# Designing a minibinder for a bacterial CENP-V/GFA domain protein

Target, a bacterial CENP-V/GFA domain-containing protein: MSLKKYNGSCHCGKIRYELDLDLSKGTSKCNCSYCSKVRNWSSMVKPNAFHLITGENELGSYQFGTKSATHQFCKNCGVRLFTKGHLEELGGAFISVSLATLDNVDLEELITSPLWYADGLHNNWRTQPSEIRHL

Starting minibinder, 78 residues: GEREREIYRYEDIYLELISKEEKDGKVHATFRLIDKKDKNGKPINDEITQIYPLNISEETAGSMAGQWLIFALLHSNQ

Predicted structure:
Amino acid sequence: MSLKKYNGSCHCGKIRYELDLDLSKGTSKCNCSYCSKVRNWSSMVKPNAFHLITGENELGSYQFGTKSATHQFCKNCGVRLFTKGHLEELGGAFISVSLATLDNVDLEELITSPLWYADGLHNNWRTQPSEIRHL
Amino acid sequence: GEREREIYRYEDIYLELISKEEKDGKVHATFRLIDKKDKNGKPINDEITQIYPLNISEETAGSMAGQWLIFALLHSNQ
């Protein structure tokens, strides 16, 4: 268990953030249609662990379906960085941060981090998909 | 066996370990959300079973279960 401070950014550098994250607490992937297209691999934090440093004006937002989550990307370079959600029954706001946008993470940290898979394609969020090799 | 309640946490979400079994070199552990109610005041009694290798701690498994339940409930609120 090792909480660390990471820096993250989009590709063009216009959006930068800081993140307090313990990768040993778990990472996730999902096979739903959106996650499949962005190749989502993320970790969830509370907003107090996340701080946008620059680029607020460069953030675009995308919602679909129930619009319960807001997916944010760089309007200049297109990189999706994080997804913000809110669920009042379970503590309110959460931020799911794309691990691909962390700048100074050690590859071994990523490789050895616990990883679970959500079967969002079948709306079966309590079981792993039968196929995960392509995610 | 007889044991105290084992409570694990992801942020402000608490989960009770209600069963655990080692099978084929992996742990199958079921966690239950505790002390939460939906918008109608009914208890949210969601459970999820984590299957993980022996080198993953129970605390980590509980954190992942909490995160997974957030995803499940978020997508159920339509």

The site combines hydrophobic target residues, including M44, L90, F94, W116 and W125, with charged ones such as K25 and R126. The binder meets it with a helix, strands and loops. All structures and outcomes here come from computation, not experiment.

Each mutant is built on and compared with the incumbent, the best design so far. Residues are the binder's unless marked as the target's.

## Mutant 1

Q: What does L73D+H75E do in the helix?

A: It is predicted to diminish binding sharply. L73 lies against target L90 and H75 against target W125. The mutant has no reliable pose, but carboxylates probably suit these hydrophobic partners poorly.

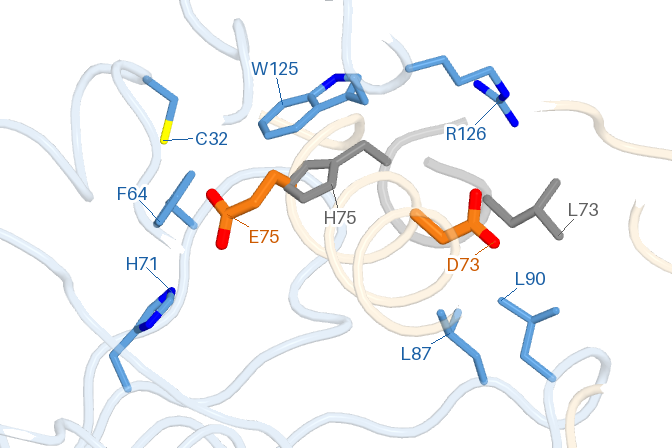
L73D+H75E near target L90 and W125, with old side chains gray, new ones orange and target residues blue. Only one of the repeated predictions is pictured each time, with dashes for its possible hydrogen bonds; the text follows the consensus of the predictions, so the two can differ.

## Mutant 2

Q: How does D46L+E59Y+Q67N fare?

A: It is inferior by the score. Strand residue D46 forms a salt bridge with target R126, while helix residue E59 grazes target K25. Q67 hydrogen-bonds to that lysine's backbone and contacts target M44. The shorter asparagine may fall short, though the uncertain pose leaves this untested.

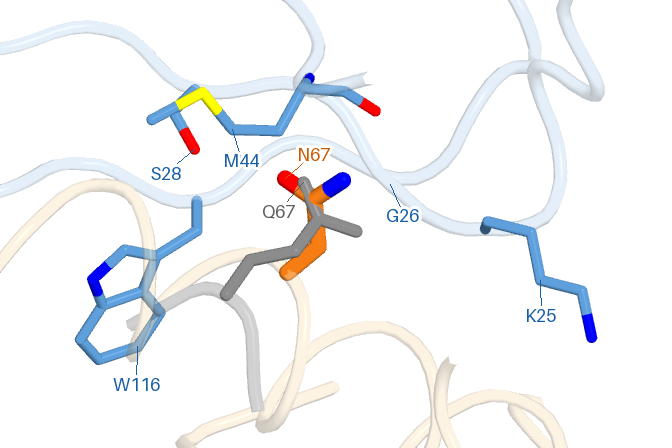
Q67N beside target K25, G26 and M44.

## Mutant 3

Q: What follows from Y10R+L69I?

A: The pair is computed to be unfavorable, with no dependable pose. Y10, on the first strand, rests on target M44 and hydrogen-bonds to its backbone, a dual role arginine may fill poorly. Helix residue L69 only brushes target L90 and R126.

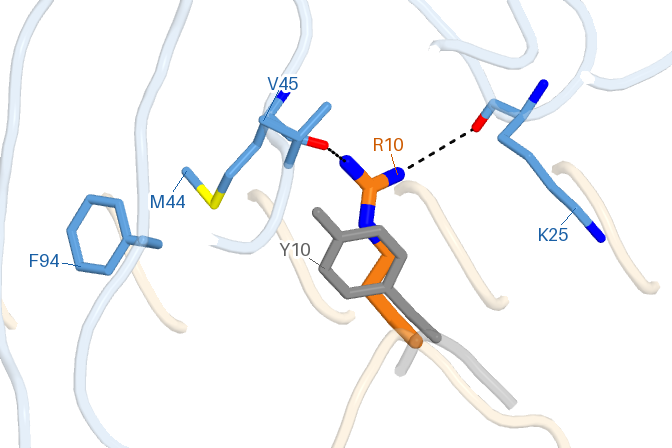
Y10R beside target M44 and V45.

## Mutant 4

Q: And E11R+L69I?

A: This is predicted to diminish binding, and the pose is again unresolved. Loop residue E11 lies against target K46, which might repel arginine. However, L69I appears here and in mutant 3, so it could explain both results.

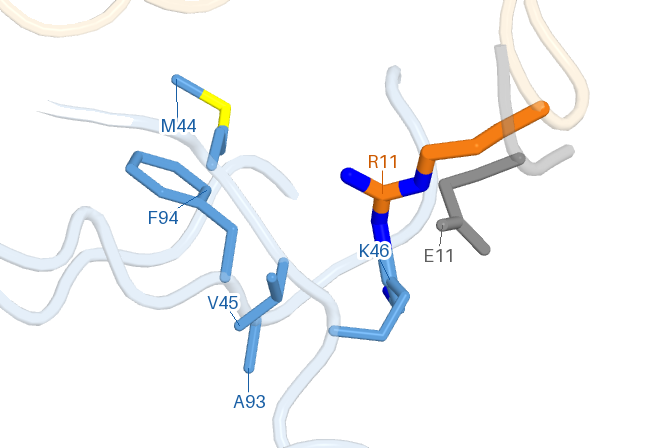
E11R beside target K46.

## Mutant 5

Q: What happens with T49I+W68Q+L73Y?

A: It is superior by the score and becomes the incumbent. Strand position 49, previously without a lasting contact, now pairs backbone to backbone with target R126 and touches target T127.

In the helix, Q68 trades tryptophan's packing against target Y117 and A118 for contact with target W116. It keeps the hydrogen bond to the target's W125 backbone and adds one to its Y117 backbone. Y73 covers target L87 as well as L90. Any of these changes could contribute.

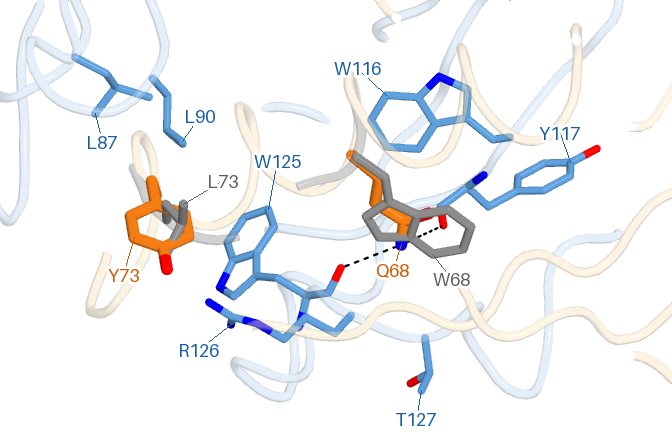
W68Q+L73Y among target L87, L90, W116, Y117 and W125.

## Mutant 6

Q: What is the effect of R9K+T60S?

A: It is predicted to boost binding, and both mutations are kept. Strand position 9 has no stable target contact either way. In the helix, S60 preserves contact with target P114 and recovers a hydrogen bond to the target's S24 backbone, seen in the starting design. Q68 also reaches the target's R126 backbone. Serine may fit more easily, though it is not tested alone.

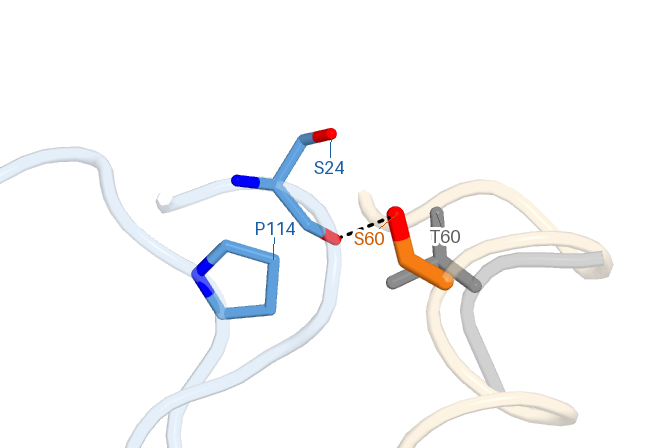
T60S beside target S24 and P114.

## Mutant 7

Q: How does Q50K+Q68Y+L69F compare?

A: It is far inferior by the score and has no trustworthy pose. Q50 and L69 only skim target W116 and L90, respectively, whereas Q68 hydrogen-bonds to the backbone of target W125 and R126. Tyrosine may disrupt those bonds, but bulk alone is a doubtful explanation, since tryptophan fits here in the starting design.

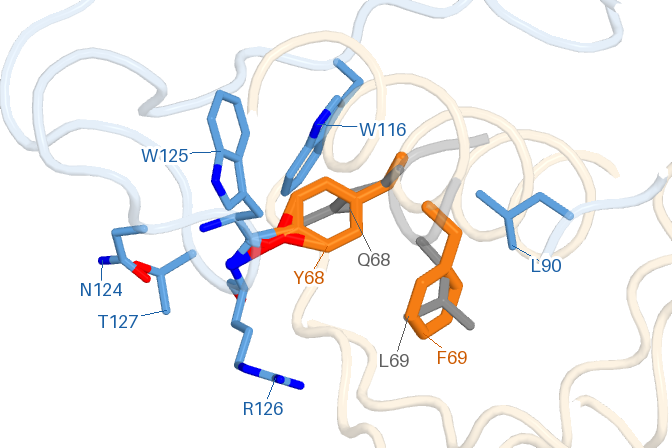
Q68Y+L69F near target L90, W116, W125 and R126.

## Mutant 8

Q: What does Q67W+I70M do in the helix?

A: It is computed to be strongly unfavorable. W67 still touches target M44 but loses target W116 and the hydrogen bond to the target's K25 backbone. M70 keeps target L90 and F94 but leaves M44. S63 and Q68 also lose hydrogen bonds, suggesting that the helix sits less well.

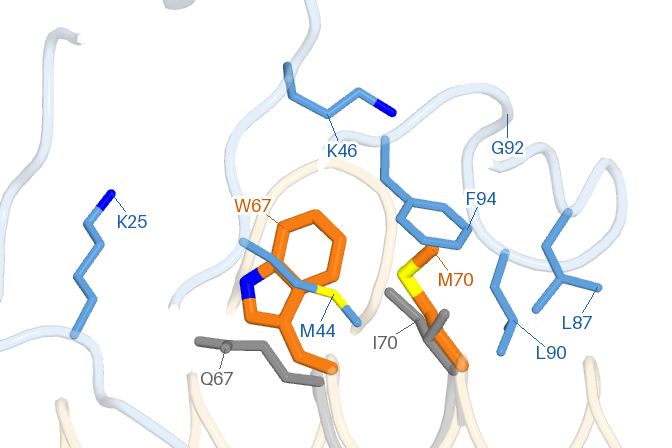
Q67W+I70M among target K25, M44, L90 and F94.

## Mutant 9

Q: What comes of E47Y+I48V in the fourth strand?

A: The score is essentially unchanged, so the incumbent stays. Position 47 hardly meets target R126 with either side chain, and the smaller V48 still lies against that arginine.

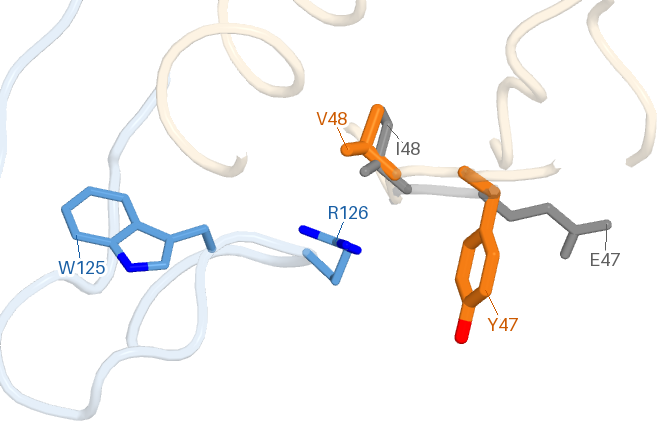
E47Y+I48V near target W125 and R126.

## Mutant 10

Q: How does D46M+S76E fare?

A: It is computed to be favorable and becomes the incumbent. M46 gives up the salt bridge with target R126 and packs against it instead, while the previously unengaged helix position 76 takes over the bridge. The pair plausibly satisfies both the arginine's aliphatic stem and its charged tip. Y73 also gains a hydrogen bond to target E89.

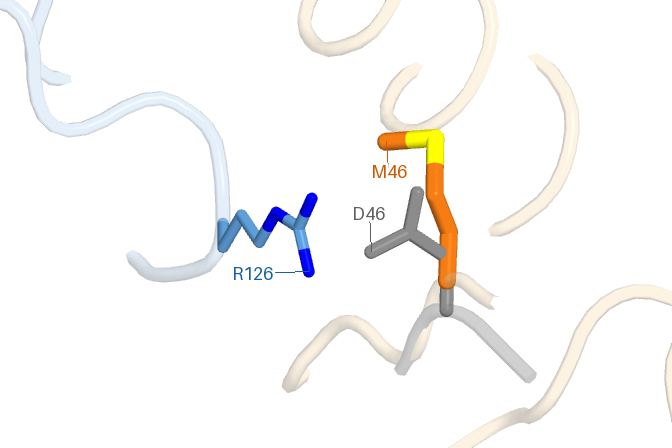
D46M beside target R126.

## Mutant 11

Q: What about R5N+N45D+I48V?

A: It is predicted to diminish binding greatly. Loop position 5 remains unengaged, and loop position 45 still only grazes target R126. V48 loses that arginine, S60 leaves target P114, and Y73 loses its bond to target E89. Valine is tolerated in mutant 9, so its cost may depend on context.

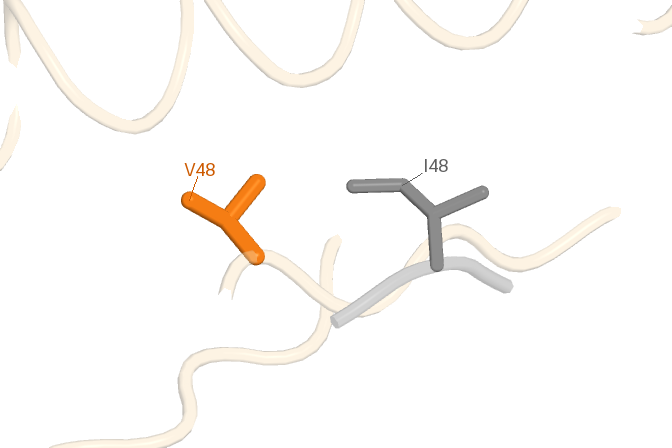
I48V, with the old binder laid onto the new pose and no target residue close enough to draw.

## Mutant 12

Q: What does I13L+F71V change?

A: It is computed to be about neutral and is not kept. Strand position 13 retains target L90. The smaller helix residue V71 leaves target M44 and F94, keeps W116 and reaches W125. Y10 loses its hydrogen bond, while E59 gains a salt bridge with target K25, so gains and losses may cancel.

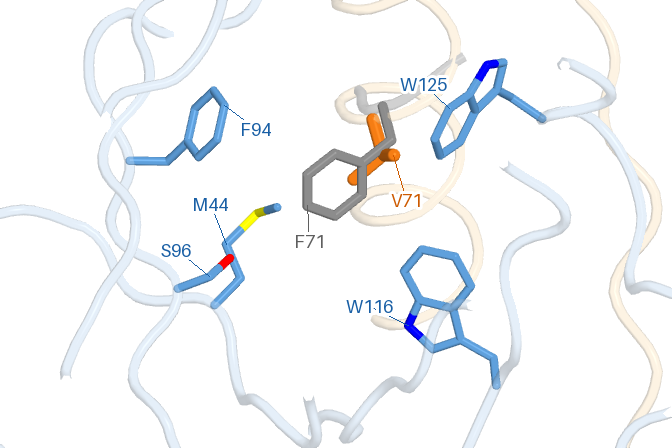
F71V among target M44, F94, W116 and W125.

## Mutant 13

Q: How do the loops respond to N45D+I56V?

A: Predicted binding is about the same, and the incumbent stands. D45 remains at the fringe of target R126, forming no salt bridge, and V56 reaches target P114 as isoleucine does.

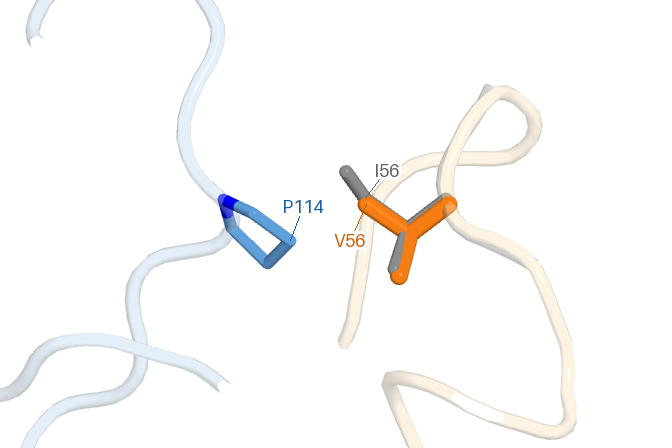
I56V beside target P114.

## Mutant 14

Q: What results from Y10W+N45D+I48V?

A: By the score, it is far inferior. W10 spreads over target M44, V45 and K46 but loses tyrosine's hydrogen bond. D45 stays peripheral, while V48 and the I49 backbone both release target R126. Mutant 11 shares N45D+I48V, so tryptophan need not be the cause.

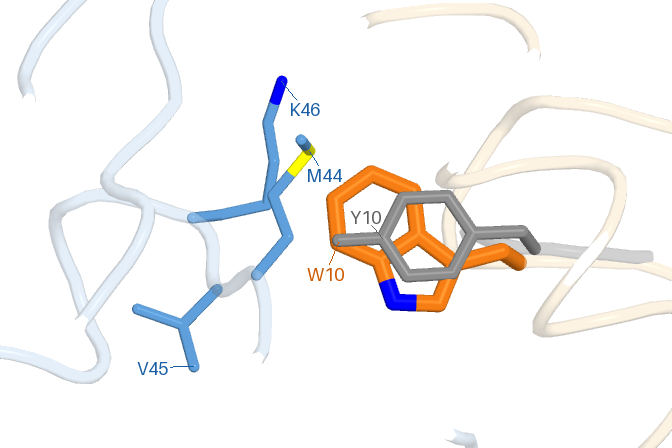
Y10W beside target M44, V45 and K46.

## Mutant 15

Q: How does Y10R+S60Y compare?

A: It is computed to be highly unfavorable, with no credible pose. It replaces both Y10, which contacts target M44, and S60, which sits by target S24 and P114. A ring may crowd a spot that accepts serine or threonine, though Y10R could also be responsible.

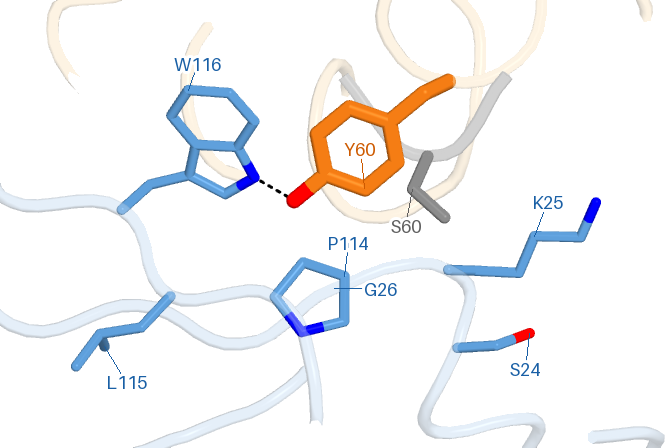
S60Y near target S24, K25 and P114.

## Mutant 16

Q: What is the effect of I13L+N45D?

A: The score is about level, and neither mutation is kept. L13 maintains contact with target L90, and D45 remains marginal to target R126. I70 picks up target L90 as L33 and L69 leave it, apparently an even exchange.

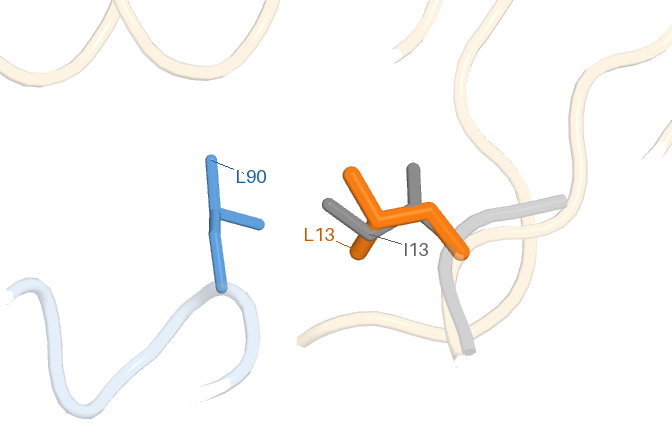
I13L beside target L90.

## The final design

Mutant 10 is the best overall and is far superior to the start by the score, with a confidently predicted interface. It carries R9K+D46M+T49I+T60S+W68Q+L73Y+S76E.

Final sequence: GEREREIYKYEDIYLELISKEEKDGKVHATFRLIDKKDKNGKPINMEIIQIYPLNISEESAGSMAGQQLIFAYLHENQ

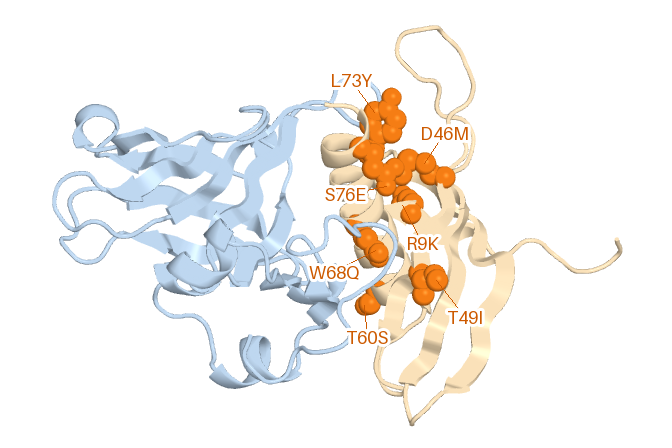
The final complex, with the target pale blue, the binder pale orange and side chains that differ from the start as orange spheres.

## What this target wants

The predictions favor a helix that combines hydrophobic packing with hydrogen bonds to the target's backbone. Small, polar S60 serves target S24, while glutamines at 67 and 68 serve target K25, W125 and R126. I70 and F71 cover target M44 and F94, Y73 covers target L87 and L90, and H75 meets target W125. From the first strand, Y10 adds a ring and a hydrogen bond at target M44.

Around target R126, the favored arrangement has hydrophobic residues at 46 and 48, backbone pairing at 49 and an acid at 76. Leucine at 13 and valine at 56 or 71 appear tolerated.

The predictions argue against acids at 73 and 75, arginine at 10 or 11, tyrosine at 60 or 68, replacing Q67, L69 or I70, and combining N45D with I48V. These mutations are all tested alongside others, so their individual effects remain inferences.